Student: The target is a polymerase beta nucleotidyltransferase domain-containing protein from Acidobacteriota: MVPIEELRRVLEDTPGVRLAVVFGSAVRGTARPDSDIDLGVSVEPGTERPSTLEVALARAAGRPVDLVWLDDAPPLLRFEIARDGLVLVARDRHGWADFRARAMIDWWDWAPTARMMHAAMSVRLREEAGHGPA

The starting minibinder is: SDEEEYEELIKKYDKLSDKVDKGDKDYKDEADELLEKAEDLFDRLDDKIEAVEDDESEDSKKLYKLAKKVATLMIKLDKLYQYAEDLEEQ

Computed backbone of the complex, before any changes:
Amino acid sequence: MVPIEELRRVLEDTPGVRLAVVFGSAVRGTARPDSDIDLGVSVEPGTERPSTLEVALARAAGRPVDLVWLDDAPPLLRFEIARDGLVLVARDRHGWADFRARAMIDWWDWAPTARMMHAAMSVRLREEAGHGPA
Amino acid sequence: SDEEEYEELIKKYDKLSDKVDKGDKDYKDEADELLEKAEDLFDRLDDKIEAVEDDESEDSKKLYKLAKKVATLMIKLDKLYQYAEDLEEQ
Repeated sequence: MVPIEELRRVLEDTPGVRLAVVFGSAVRGTARPDSDIDLGVSVEPGTERPSTLEVALARAAGRPVDLVWLDDAPPLLRFEIARDGLVLVARDRHGWADFRARAMIDWWDWAPTARMMHAAMSVRLREEAGHGPA
Repeated sequence: SDEEEYEELIKKYDKLSDKVDKGDKDYKDEADELLEKAEDLFDRLDDKIEAVEDDESEDSKKLYKLAKKVATLMIKLDKLYQYAEDLEEQ
């Protein structure tokens, strides 16, 4: 269970946060209760990234938070966030839509292989999970 | 059809762009409504893409092309919204 309100409170109190999105196993419902929380964040243009934000979020959540700056995220991660992310903070409605659109265009620009690449990643993750029991 | 729906959205975008250029301050609700419709179409197209089994077929290629057009419209709406806000502050 993701402590949504605790995380949102910290993010709303942090100057310059434009967009904050939970992603990964916590959103897919596959996370253990003590799993790290994956959180993507972007700040307004010209705003300094607060170096203490990750620690503040972890304290509020009562468990580790793996903070990713959305502007630095690699294309596959942005695609997954755009498709499956849970928005905690959006300072403006168009910002989330713009992020999703750009992430998906970048991914779809490789359209002949996009489905095959996504399927290959899913198979690899499933094999790691399913191969353990002997 | 989804293609016809896109054509209606782009026409509405063009009209909205003209209103902004004329200094019409009543653009925000219209921009939000248009974005919502573009997002609905985008989500339906993404669902269809997720179901694609053969990404080399002509049908899948048309699907990807249309989805990219709708996503591009969403980006254009964001830029138009920011441009309009900048004009109001001058």

Tutor: All structures and binding effects here are model predictions, so experiments might show something different.

Student: What does Glu39Thr/Thr72Ile/Ile75Val do to the binder?

Tutor: Predicted binding is much weaker, and no reliable complex emerges. Glu39 forms salt bridges with target Arg93 and Arg100, which neutral threonine cannot replace. Ile75 rests on target Ala101 and Arg102, while Thr72 only grazes target Ile105. Losing the charge may matter, but the swaps are not separated.

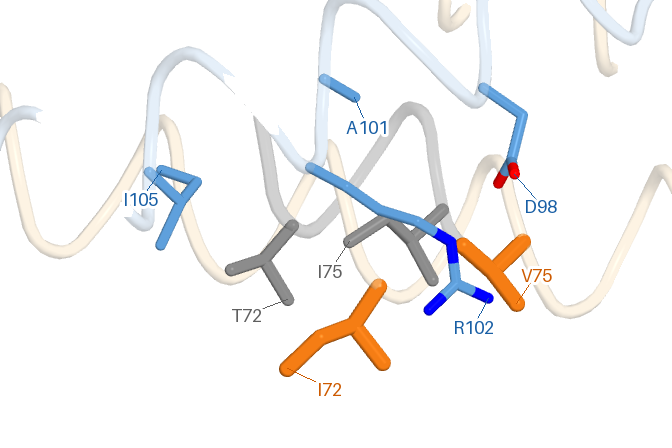
Ile75Val and Thr72Ile near target Ala101, Arg102 and Ile105, with old side chains gray, new ones orange and target residues blue. Each close-up shows one of several predicted models, with close polar atoms joined by dashes; a bond that most other predictions lack is treated as absent in the text.

Student: And Asp32Asn/Glu39Leu?

Tutor: The calculation strongly disfavors it, leaving the binder's placement uncertain. In the start, Asp32 touches target Arg93 and hydrogen-bonds to His94. Both swaps remove negative charge beside arginines, a plausible cost.

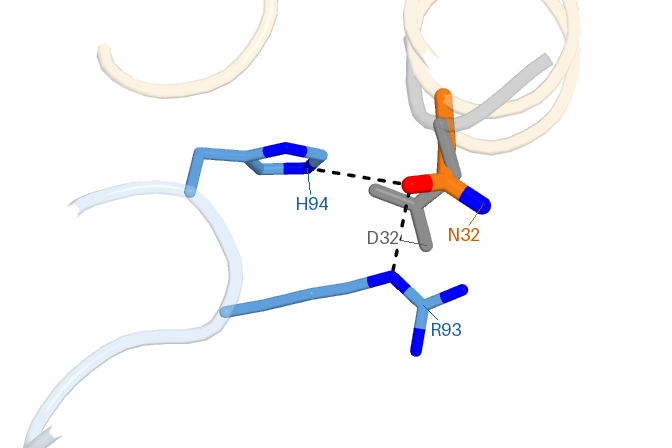
Asp32Asn near target Arg93 and His94.

Student: What about Ala71Lys/Ile75Val/Asp78Glu, all in helix 3?

Tutor: Predicted binding is far weaker, with no trustworthy arrangement. Ala71 nestles against target Ala101 and Ile105, where lysine probably lacks room. Valine shortens the side chain at 75, and glutamate retains the negative charge that sits near target Asp92 and Asp98.

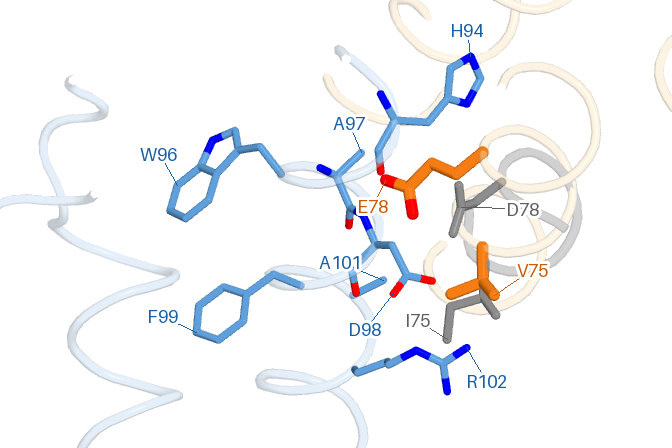
Asp78Glu and Ile75Val, laid onto the earlier design's pose, near target His94, Asp98, Ala101 and Arg102.

Student: How does Asp32Trp/Val52Thr/Tyr81Lys fare?

Tutor: It is heavily disfavored by the calculation, and its docking is unresolved. Asp32 and Tyr81 both contact target His94, so trading away an acid and an aromatic ring may disturb that patch. Val52, in a loop, only brushes target Arg115.

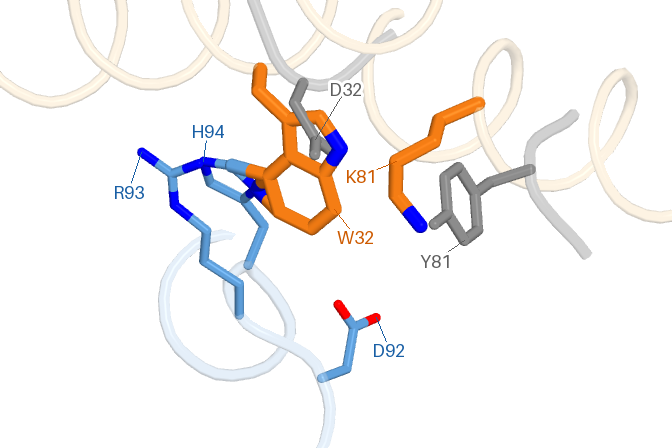
Asp32Trp and Tyr81Lys near target Asp92, Arg93 and His94.

Student: What happens with Asp46Ala/Ala67Gly?

Tutor: Predicted binding is much stronger, making this the best design so far. Position 46 gives up a salt bridge with target Arg83 and lightly touches Met104 and Trp108, while 67 eases off Trp108. Elsewhere, binder Phe42 reaches target Ala101, and Asp78 replaces Asp32 as the hydrogen-bond partner of target His94. Smaller residues may let the helices settle better around the tryptophan, though neither swap is tested alone.

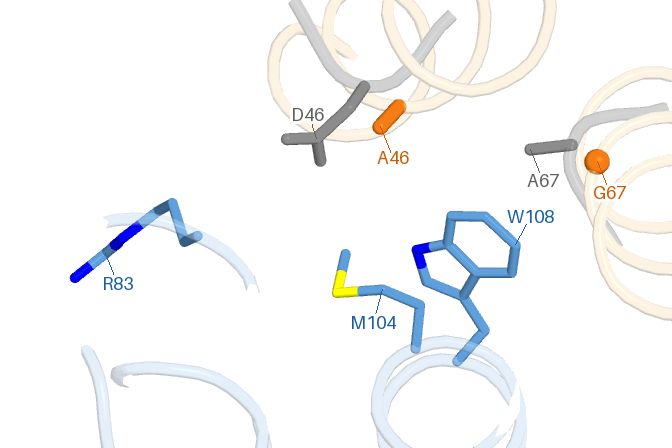
Asp46Ala and Ala67Gly near target Arg83, Met104 and Trp108.

Student: Building on that, what about Ile49Phe/Met74Gln?

Tutor: The calculation disfavors it sharply and finds no dependable complex. Ile49 leans on target Trp108, and Met74 covers target Ala97 and Ala101. A ring may crowd the first site, and a polar amide may suit the second poorly.

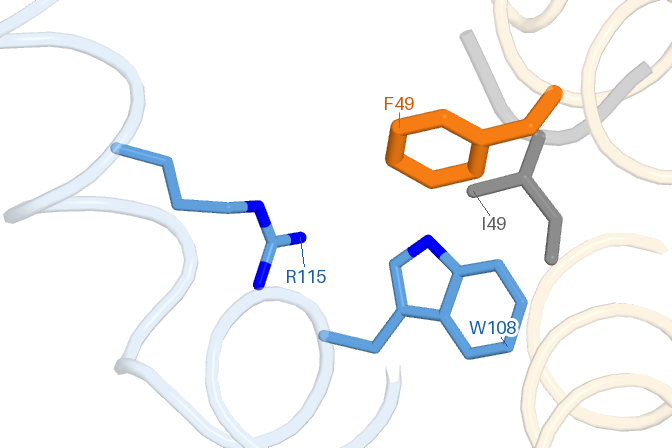
Ile49Phe, laid onto the earlier design's pose, near target Trp108 and Arg115.

Student: And Gly67Ala/Asp78Glu/Tyr81His?

Tutor: Predicted binding becomes far weaker, with the binder's position in doubt. Alanine restores a methyl group beside target Trp108, while the other swaps alter residues touching target His94, including hydrogen-bonded Asp78. The start docks with Ala67, so that swap alone seems an incomplete explanation.

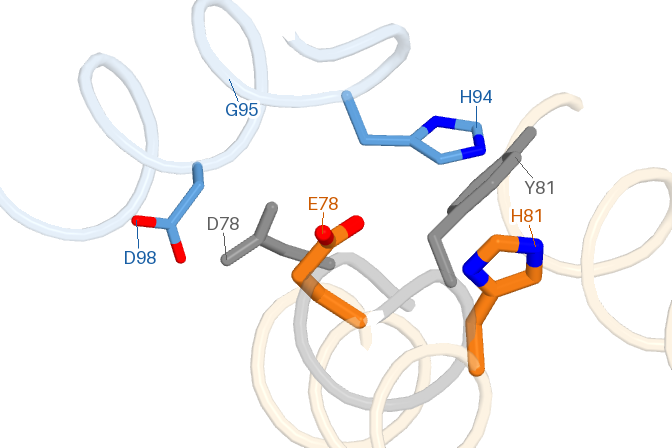
Asp78Glu and Tyr81His near target His94, Gly95 and Asp98.

Student: What does Tyr64Ser/Met74Val give?

Tutor: Predicted binding is weaker. Tyr64 lies against target Trp108 and hydrogen-bonds to Arg115, whereas serine just skims the tryptophan. Val74 still meets target Ala97 and Ala101. Binder Glu39 also loses its bridge to target Arg93, though other bridges form, so the cause is unclear.

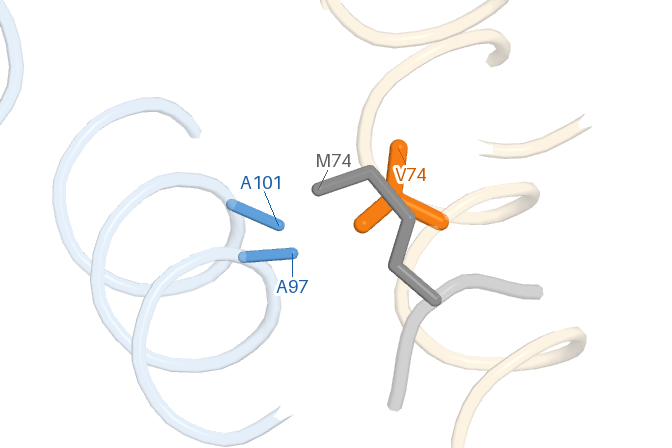
Met74Val near target Ala97 and Ala101.

Student: How about Glu36Lys/Ala46Gly?

Tutor: It is strongly disfavored by the calculation. Glu36 loses its light touch on target Arg93, and Ala46 its touch on target Met104 and Trp108. The Glu39 bridge to Arg93 also goes. Lysine may repel that arginine, and glycine may loosen helix 2.

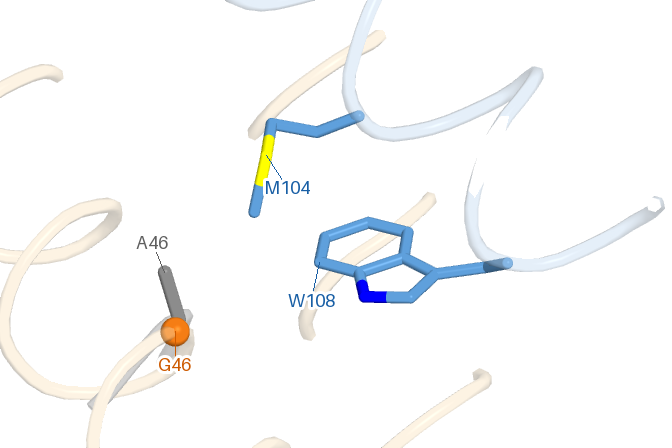
Ala46Gly near target Met104 and Trp108.

Student: And Lys68Arg/Tyr81His?

Tutor: Predicted binding is much weaker. Arg68 keeps the salt bridge with target Asp109 but loses lysine's packing against Ile105 and Trp108. His81 still contacts target His94, although Asp78 no longer hydrogen-bonds there. Preserving charge at 68 may not be enough.

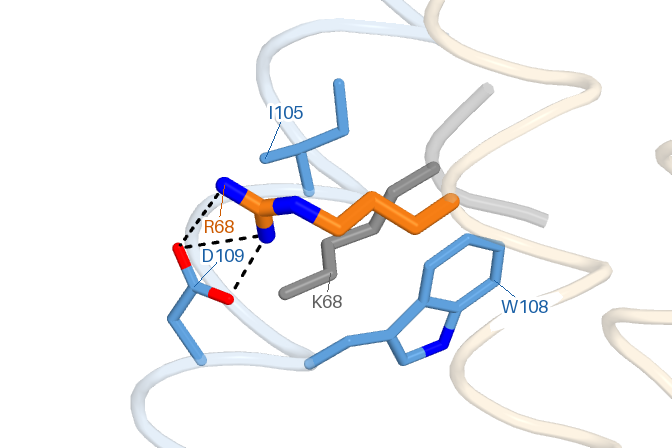
Lys68Arg near target Ile105, Trp108 and Asp109.

Student: What comes of Leu35Ile/Gly67Ile?

Tutor: The calculation weighs heavily against it and cannot place the binder reliably. Leu35 fits against target Arg93, His94 and Ala97, and isoleucine branches closer to the backbone. At 67, it probably adds too much bulk beside target Trp108.

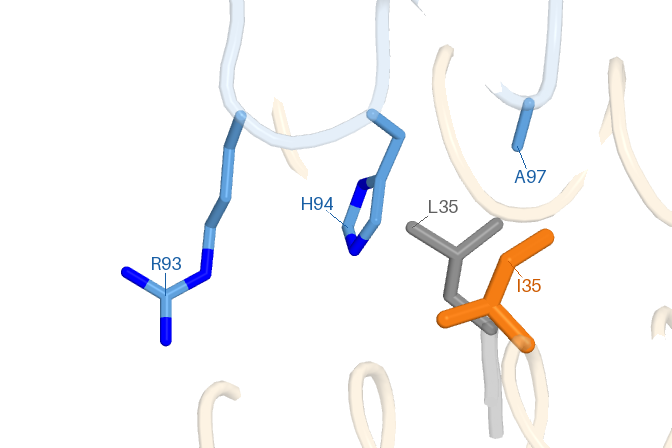
Leu35Ile near target Arg93, His94 and Ala97.

Student: What about Asp32Tyr/Glu39Pro?

Tutor: Predicted binding is far weaker, without a credible complex. Asp32 has no persistent contact in the best design so far, so suspicion falls on Pro39, which cannot bridge to target Arg93 and Arg100 and may kink helix 2.

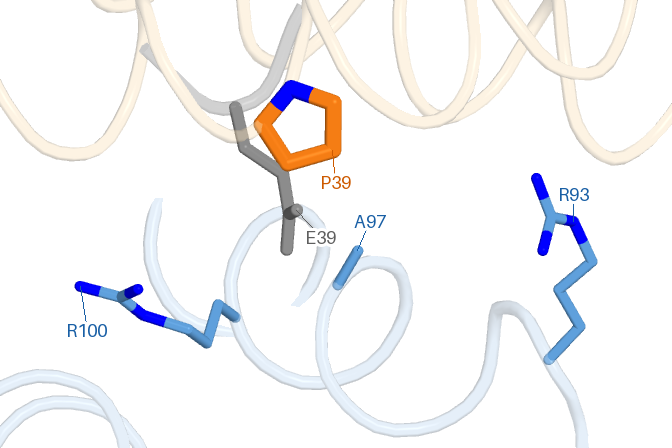
Glu39Pro near target Arg93, Ala97 and Arg100.

Student: And Glu36Arg/Thr72Val?

Tutor: It is disfavored by a wide margin in the calculation. Position 36 still grazes target Arg93, and 72 target Ile105, which explains little. However, binder Lys68 slips off Ile105, and Asp78 loses its hydrogen bond to target His94. As with Lys36, positive charge near Arg93 may be costly.

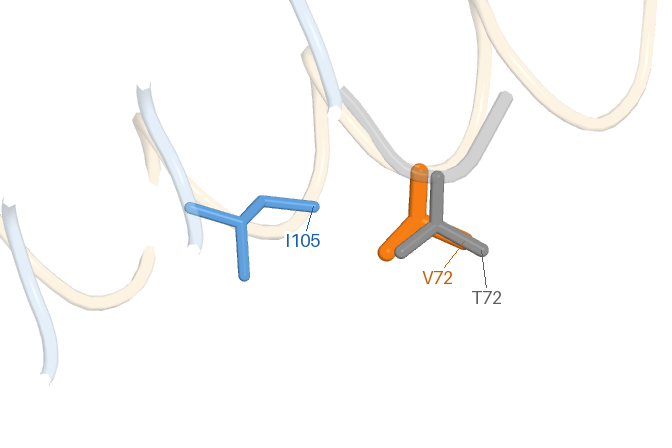
Thr72Val near target Ile105.

Student: How does Lys37Leu/Ala71Gly do?

Tutor: The calculation favors it, and it becomes the best design so far. Position 37 has no lasting target contact either way. Gly71 touches target Ala101 and Ile105 more lightly than alanine, while binder Ala46 now packs against target Trp108. Removing a methyl group may improve the fit, but Leu37 could contribute indirectly.

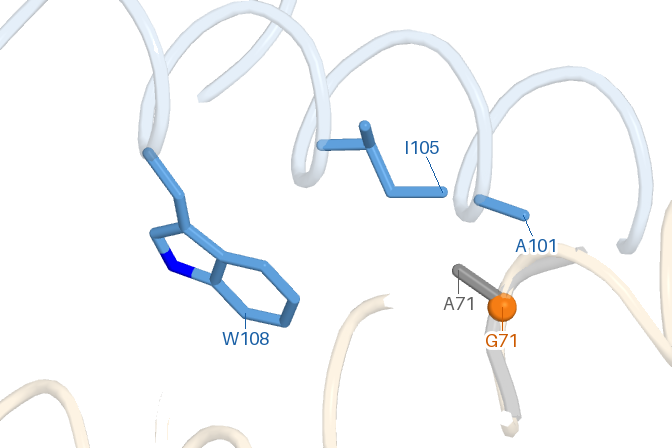
Ala71Gly near target Ala101, Ile105 and Trp108.

Student: From there, what about Phe42Leu/Asp47Glu/Asp78Asn?

Tutor: Predicted binding is essentially unchanged, so these swaps are not kept. Leu42 holds target Met104 and Trp108 but loses Ala101, and 47 stays out of steady contact. Asn78 hydrogen-bonds to target Asp98 instead of His94, removing a like-charge pairing. Gains and losses may cancel.

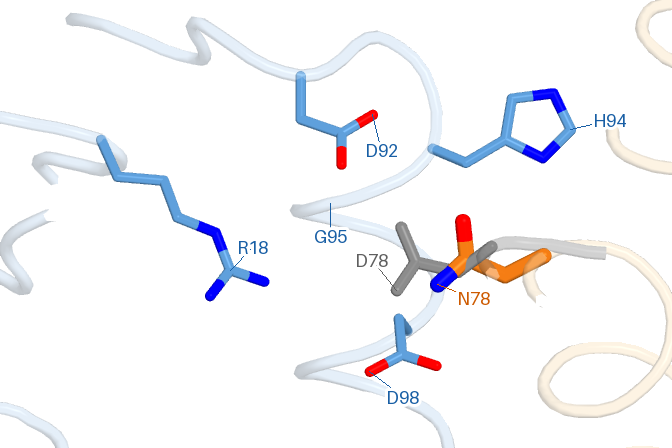
Asp78Asn near target Asp92, His94 and Asp98.

Student: And Glu36Phe/Gly71Glu/Tyr81Trp?

Tutor: Predicted binding is much weaker, and no convincing arrangement appears. Glu71 puts a long, charged side chain where glycine faces nonpolar target Ala101 and Ile105, echoing Lys71. The added bulk at 36 and 81, beside target Arg93 and His94, may also interfere.

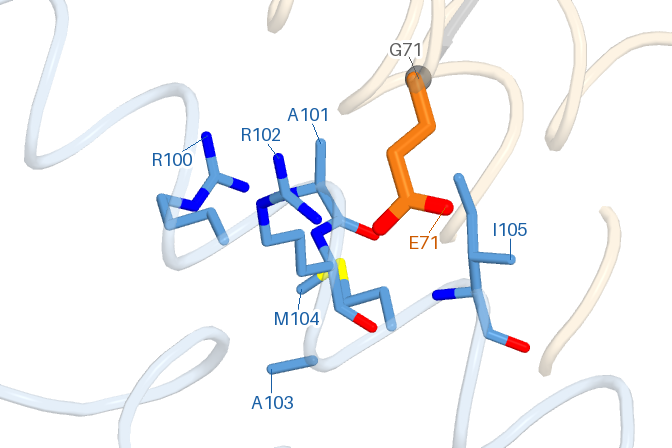
Gly71Glu, laid onto the earlier design's pose, near target Ala101, Met104 and Ile105.

Student: What does Ile10Val/Leu63Val/Tyr64Val do?

Tutor: It is favored by the calculation and carried forward. Positions 10 and 63 have no regular target contact, and Val64 touches target Trp108 less than tyrosine does, so the ring looks dispensable. Further away, binder Asp32 regains its hydrogen bond to target His94 as Asp78 loses its own, Leu77 meets His94, and Asp78 bridges to target Arg91. A shift in seating may explain the gain.

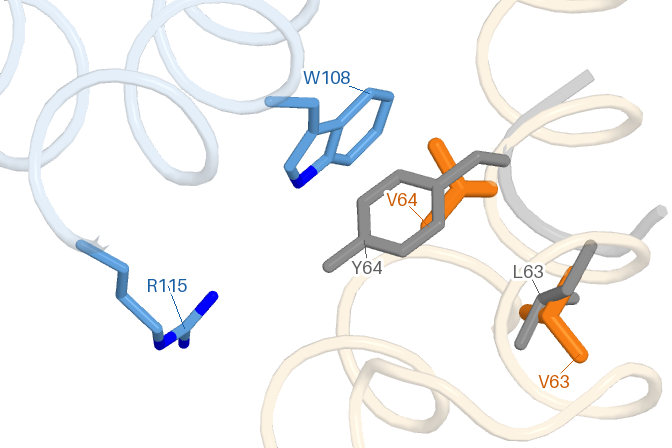
Tyr64Val and Leu63Val with target Trp108 and Arg115.

Student: Which design is best overall?

Tutor: This one, carrying Ile10Val/Lys37Leu/Asp46Ala/Leu63Val/Tyr64Val/Ala67Gly/Ala71Gly, with a confidently modelled interface and far stronger predicted binding than the start: SDEEEYEELVKKYDKLSDKVDKGDKDYKDEADELLELAEDLFDRLADKIEAVEDDESEDSKKVVKLGKKVGTLMIKLDKLYQYAEDLEEQ

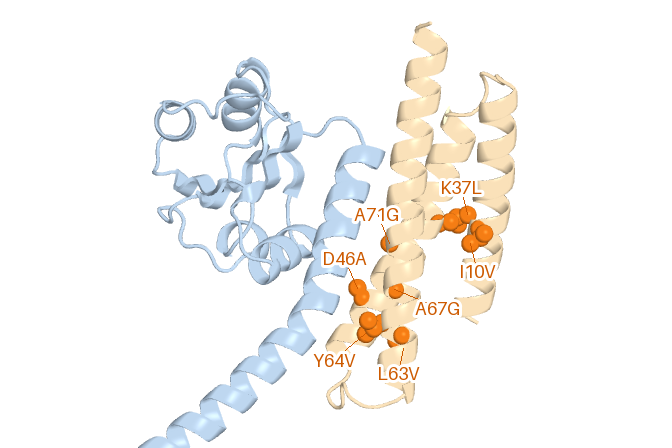
The final complex, with the target pale blue, the binder pale orange and side chains that differ from the start as orange spheres.

Student: So what does this target want from a binder?

Tutor: The predictions favor a close nonpolar fit flanked by complementary charges, though the swaps come in groups, so single-position preferences are inferences. Binder Leu35, Phe42, Ile49, Met74 and Ile75 cover the target helix around Ala97, Ala101, Met104 and Trp108, with alanine at 46 and glycine at 67 and 71 apparently leaving room.

Binder acids at 39, 43, 47 and 50 meet target Arg83, Arg93 and Arg100, while Asp55 pairs with target Arg115 and Asp78 with target Arg91. Lys68 both packs against target Ile105 and pairs with Asp109. Binder Asp32, Leu77 and Tyr81 surround target His94.

The predictions argue against bulk at 67 or 71, positive charge at 36, and losing the acid at 39.